# Fitting a nanobody to a Flavobacteriales serine hydrolase domain

A surface that mixes small hydrophobic side chains with glutamines and exposed backbone poses a double problem: a binder must cover the nonpolar patches while finding partners for the polar groups it takes out of water. Here that surface is a set of helices and loops on a serine hydrolase domain-containing protein from Flavobacteriales.

Target sequence: MANEATQQKLNTQTVFELASVSKQFTAMGIVLLAKQGKLNYDDKMSKYIPELSFYGDITIRHLLHHTAGLPDYMALFEQHWDKTKFAVNQDIVNLMATHQPAVLFQPNEKYEYSNTGYALLGLIIEKASKNPFLPI

Starting nanobody: QVQLQESGGGLVQAGGSLRLSCAASGSSISDYAMGWYRQAPGKEREFVAAIQINGNIRYADSVKGRFTISRDNAKNTVYLQMNSLKPEDTAVYYCAVADRRTGLFTYWGQGTQVTVSS

All structures and effects come from comparing computer predictions, not from measurement. Each design mutates the template, the best design so far. Numbering is sequential along each chain, with no antibody scheme.

## CDR3 and its neighbors

Q: In the binder's CDR3, Phe105 rests against target Pro101 and Ala102. What does Phe105Ile do?

A: It is predicted to diminish binding, and no reliable complex emerges. A flat ring probably covers proline better than a branched chain does.

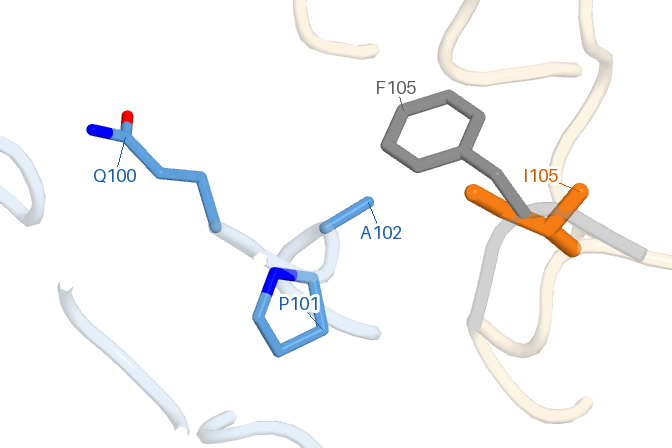
Phe105Ile overlaid on the template pose, with the old side chain gray, the new one orange, and target Gln100, Pro101 and Ala102 blue. Dashes in these pictures mark polar contacts in a single prediction; only those that persist from model to model count as bonds in the text.

Q: Binder Gly103 forms a backbone-to-backbone hydrogen bond with target Ala102, which binder Phe105 also touches. What about Gly103Leu with Phe105Gly?

A: The pair is computed to be unfavorable, leaving the binder's placement uncertain. Either crowding near the bond or losing the ring could be responsible.

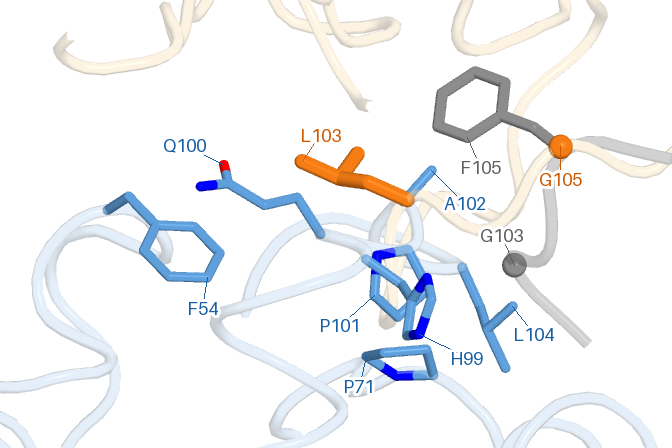
Gly103Leu and Phe105Gly overlaid on the template pose near target Pro71, Pro101 and Ala102.

Q: Binder Leu104 nestles against the target helix at Ala75, Leu76 and Gln79. How does Leu104Tyr fare?

A: Predicted binding diminishes. The new contacts are uncertain, but a rigid phenol may be too large for this spot.

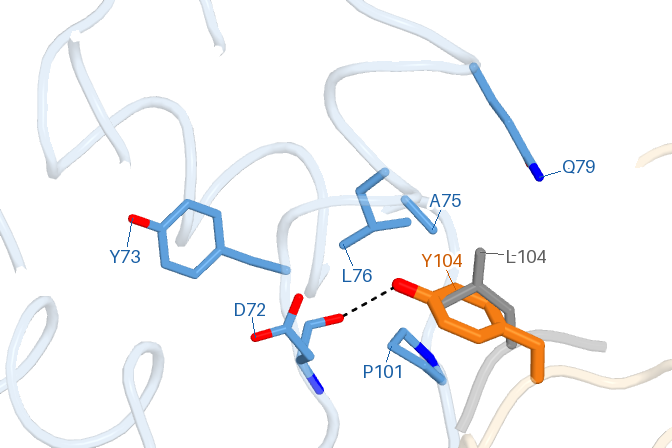
Leu104Tyr beside target Ala75, Leu76 and Gln79.

Q: Binder Arg58 touches target Phe54 and hydrogen-bonds to Gln100, while binder Thr102 touches target Ala75 and pairs backbones with Asp72. What follows from Arg58Asn and Thr102Ala, plus Leu104Phe at the helix?

A: Together they are computed to be unfavorable, with no dependable pose. Ring bulk at binder position 104 is one suspect, though no mutation is isolated.

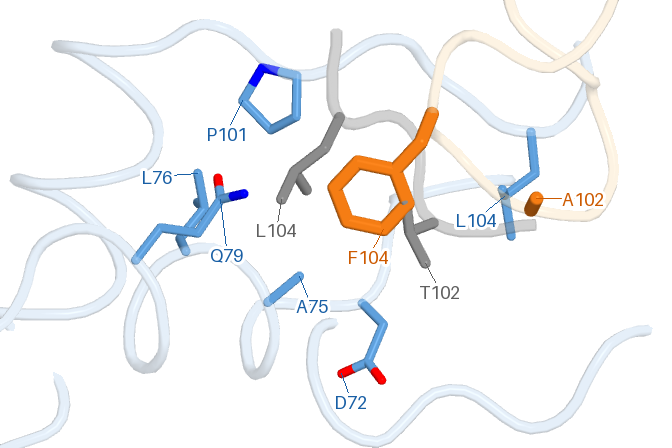
Leu104Phe and Thr102Ala near target Asp72, Ala75, Leu76 and Gln79.

Q: What if Phe105His changes the ring lying against target Pro101 and Ala102?

A: This is predicted to diminish binding, and the docking becomes unclear. Imidazole is smaller and more polar than phenyl, so aromaticity alone seems insufficient.

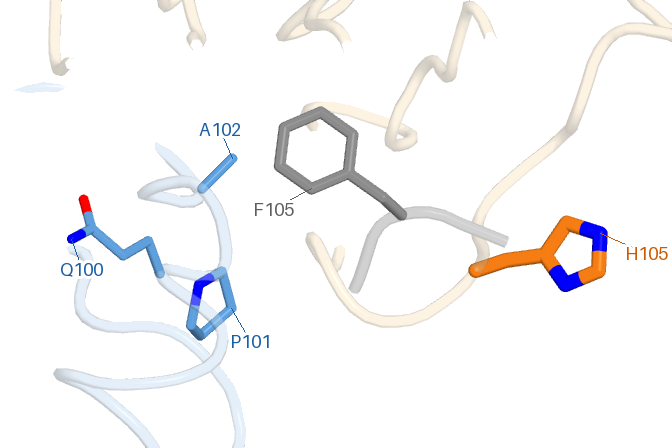
Phe105His overlaid on the template pose beside target Pro101 and Ala102.

Q: Arg58Asn alters the binder's contact with target Phe54 and Gln100, while Thr102Arg and Gly103Ser alter the residues bonded to target Asp72 and Ala102. What is their joint effect?

A: The design is computed to be unfavorable and cannot be placed reliably. Larger side chains might disturb the close approach that backbone pairing requires.

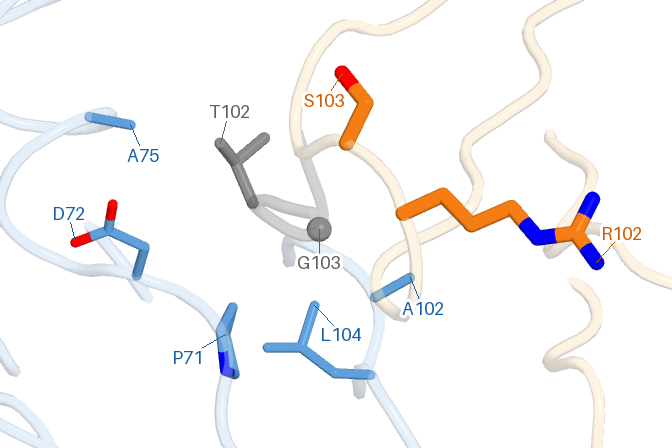
Thr102Arg and Gly103Ser overlaid on the template pose near target Asp72, Ala75 and Ala102.

Q: Binder Thr106 only grazes target Gln79. What comes of Thr106Ser alongside Arg58Asn, facing target Phe54 and Gln100, and Phe105Tyr, facing target Pro101 and Ala102?

A: The combination is predicted to boost binding and becomes the template. Binder Asn58 keeps target Phe54 but loses Gln100, binder Tyr105 retains the ring contacts, and binder Ser106 has no steady partner. Tyrosine evidently fits, but these contacts do not explain the gain.

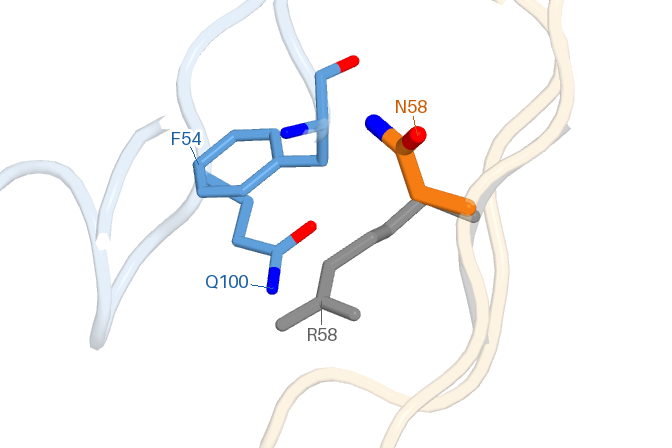
Arg58Asn beside target Phe54 and Gln100.

## CDR2 and CDR3 along the target loop

Q: Binder Gln52 touches target Ala102 and Val103 and hydrogen-bonds to the latter's backbone. What does Gln52Glu change?

A: It is computed to be unfavorable. The hydrogen bond survives, but Glu52 loses its packing against target Val103, and binder Tyr105 loses target Pro101. A charge may be harder to accommodate here than a neutral amide, at least in this template.

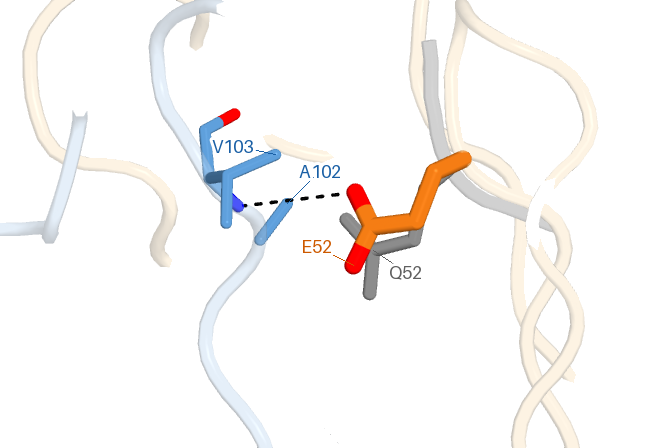
Gln52Glu beside target Ala102 and Val103.

Q: Binder Asn56 has no steady partner, binder Arg100 brushes target Leu104, and binder Thr102 meets target Asp72 and Ala75. How do Asn56Ile, Arg100Ala and Thr102Ala perform?

A: They are predicted to diminish binding sharply, with no trustworthy pose. Alanine can still make a backbone bond, so lost threonine packing or altered loop shape may matter, but the cause is unresolved.

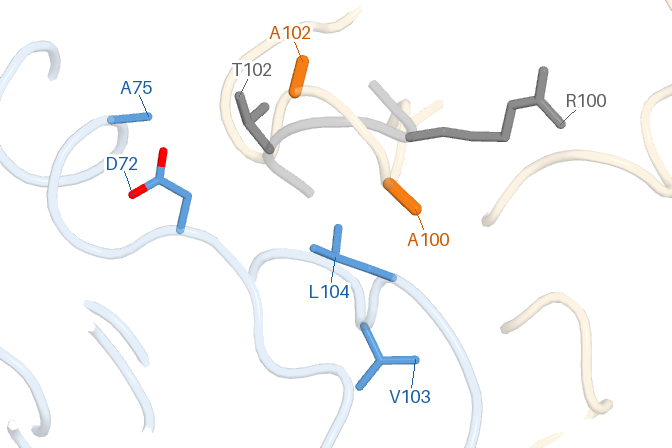
Thr102Ala and Arg100Ala overlaid on the template pose near target Asp72, Ala75 and Leu104.

Q: What does Gly103Asn alone do at the backbone link to target Ala102?

A: It is computed to be strongly unfavorable, and the complex is no longer well defined. Glycine likely permits a tight approach or backbone bend that a side chain hinders.

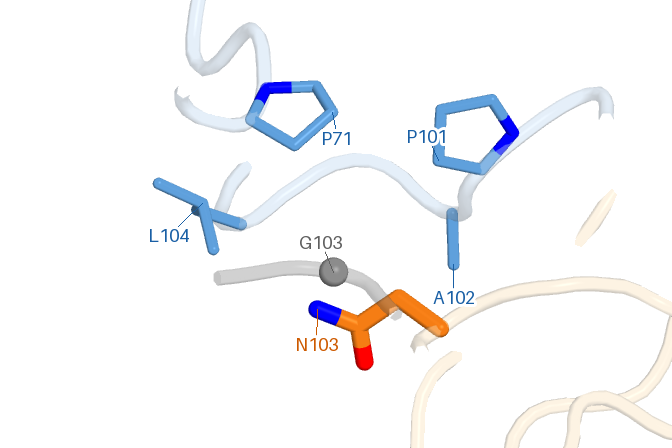
Gly103Asn among target Pro71, Pro101, Ala102 and Leu104.

Q: Binder Asp99 lacks a stable contact, binder Arg101 skims target Leu104, and the binder's own Leu104 meets the target helix. What about Asp99Ile, Arg101Lys and Leu104Ile?

A: Predicted binding diminishes greatly, and the new contacts cannot be trusted. Residues with little target contact may still shape CDR3, or isoleucine may fit poorly.

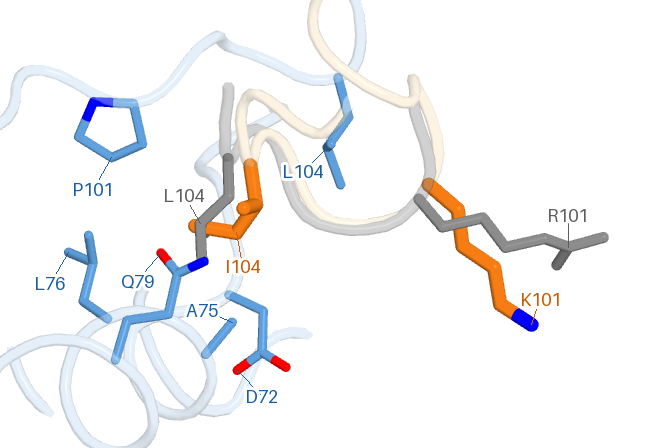
Leu104Ile and Arg101Lys near target Ala75, Leu76, Gln79 and Leu104.

Q: Binder Gln52 contacts target Ala102 and Val103, and binder Asn58 touches target Phe54. What happens with Gln52Glu and Asn58Arg together?

A: The pair is computed to be favorable, and both enter the template. Arg58 keeps target Phe54 and hydrogen-bonds to the target's Gln100 side chain and Gln100 and Pro101 backbones, while Glu52 retains only target Ala102. Since Gln52Glu alone is unfavorable, the gain points to arginine, whose long reach and multiple donors probably suit these oxygens.

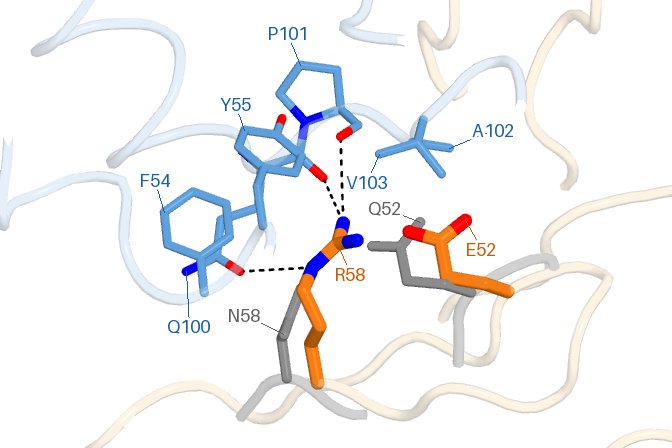
Asn58Arg and Gln52Glu near target Phe54, Gln100, Pro101 and Ala102.

## The target helix and the interface rim

Q: Binder Arg100 lightly touches target Leu104, and binder Leu104 lies against target Ala75, Leu76 and Gln79. What do Arg100Ile and Leu104Phe bring?

A: They are predicted to diminish binding severely, leaving no clear docking. This fits a helix contact too tight for rings, although losing arginine may contribute.

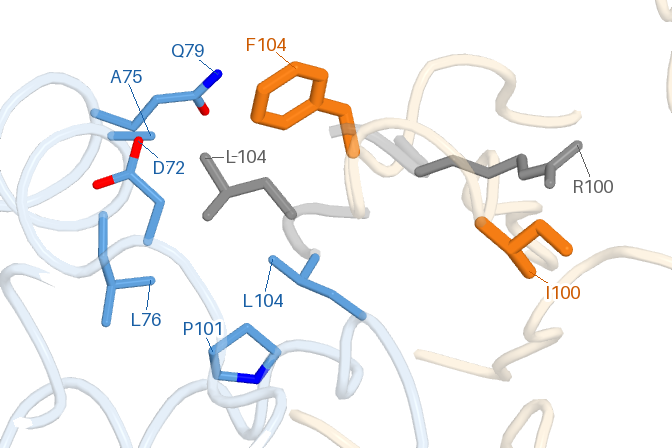
Leu104Phe and Arg100Ile overlaid on the template pose near target Ala75, Leu76 and Leu104.

Q: Binder Ala98 just reaches target Ala102, while binder Thr102 and Leu104 cover target Asp72 and the helix. How do Ala98Tyr, Thr102Ile and Leu104Met fare?

A: The set is computed to be highly unfavorable, and its pose is uncertain. Tyrosine's bulk, the lost threonine hydroxyl or methionine's length could each disrupt the fit.

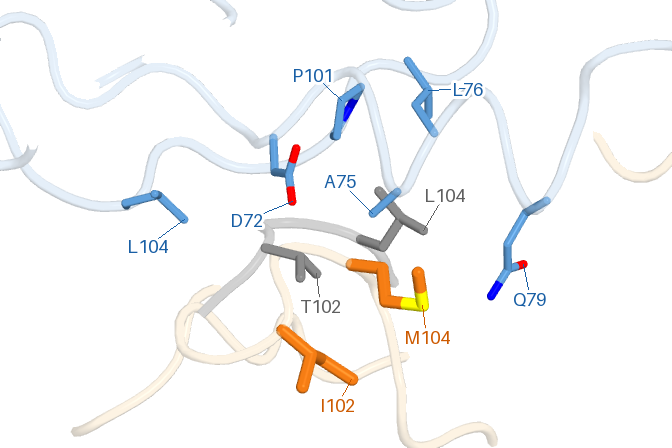
Leu104Met and Thr102Ile overlaid on the template pose near target Asp72, Ala75 and Leu76.

Q: Binder Gly103, Leu104 and Tyr105 bridge the target's helix and its Pro101 and Ala102. What results from Gly103Asn, Leu104Phe and Tyr105Leu?

A: Binding is predicted to diminish steeply, with no credible arrangement. Gly103Asn is damaging alone and may suffice, so the other mutations cannot be judged separately.

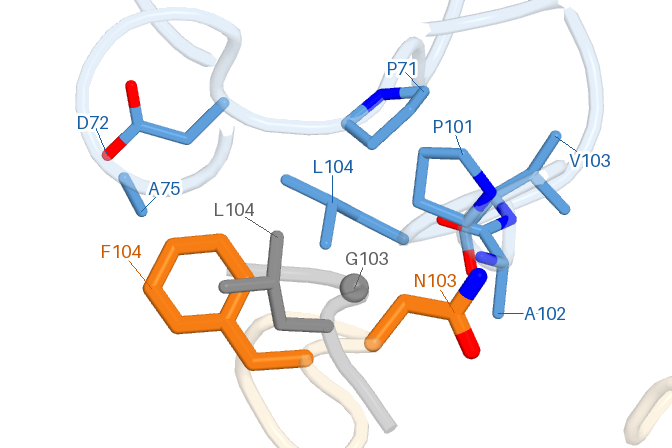
Leu104Phe and Gly103Asn overlaid on the template pose near target Ala75, Pro101 and Ala102.

Q: In CDR2, binder Asn54 touches and hydrogen-bonds to target Gln106. What is the effect of Asn54Ser?

A: It is predicted to boost binding and is carried forward. Serine still touches target Gln106 but drops the hydrogen bond. The contacts offer no clear explanation, though a smaller residue may settle more easily.

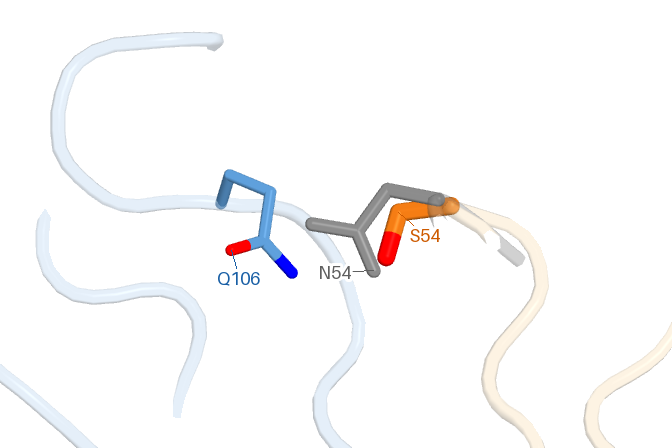
Asn54Ser beside target Gln106.

Q: What happens when Leu104Val shortens the binder side chain facing target Ala75, Leu76 and Gln79?

A: The mutation is computed to be favorable and joins the template. Valine keeps target Ala75 and Leu76 but releases Gln79, which now hydrogen-bonds to the binder's Tyr105 backbone and to Ser106. Trimming the side chain plausibly makes room for these polar contacts.

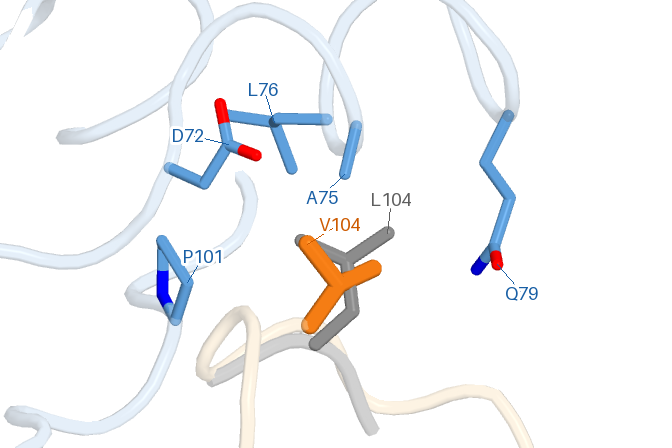
Leu104Val beside target Ala75, Leu76 and Gln79.

## The whole interface

The best design carries Gln52Glu, Asn54Ser, Leu104Val, Phe105Tyr and Thr106Ser, with Arg58 restored. Its interface is confidently modelled, and it is computed to be far more favorable than the start.

Final sequence: QVQLQESGGGLVQAGGSLRLSCAASGSSISDYAMGWYRQAPGKEREFVAAIEISGNIRYADSVKGRFTISRDNAKNTVYLQMNSLKPEDTAVYYCAVADRRTGVYSYWGQGTQVTVSS

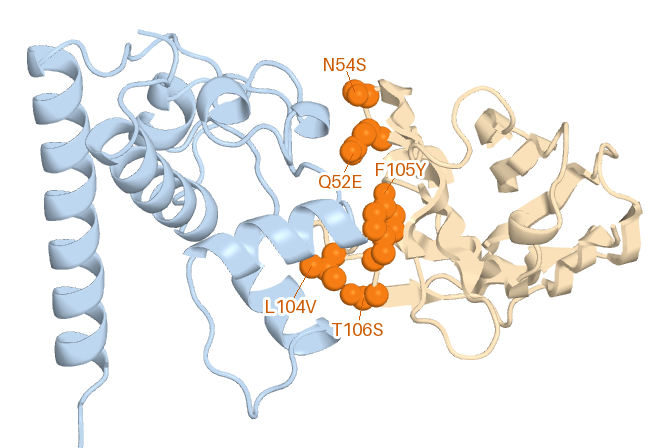
The final complex, with the target pale blue, the binder pale orange and side chains that differ from the start as orange spheres.

The predictions favor a compact CDR3 that pairs backbones with the target. Binder Gly103 bonds to target Ala102, and binder Thr102 to target Asp72, although that threonine is never tested alone. Binder position 104 favors a small hydrophobic valine against the helix, leaving target Gln79 free to hydrogen-bond. Binder position 105 favors phenylalanine or tyrosine over target Pro101.

In CDR2, the predictions favor Arg58 for the target's loop oxygens, at least alongside Glu52, and a small serine at position 54. Glu52 shows no benefit of its own. The binder's framework residues Tyr37 and Phe47, never mutated, support the interface at target His99 and Gln100.

The predictions disfavor replacing binder Gly103, putting a ring at binder position 104, or using an aliphatic side chain or histidine at 105. Binder positions 98 to 101 also merit caution: every design altering them fares much worse, though always with other mutations present.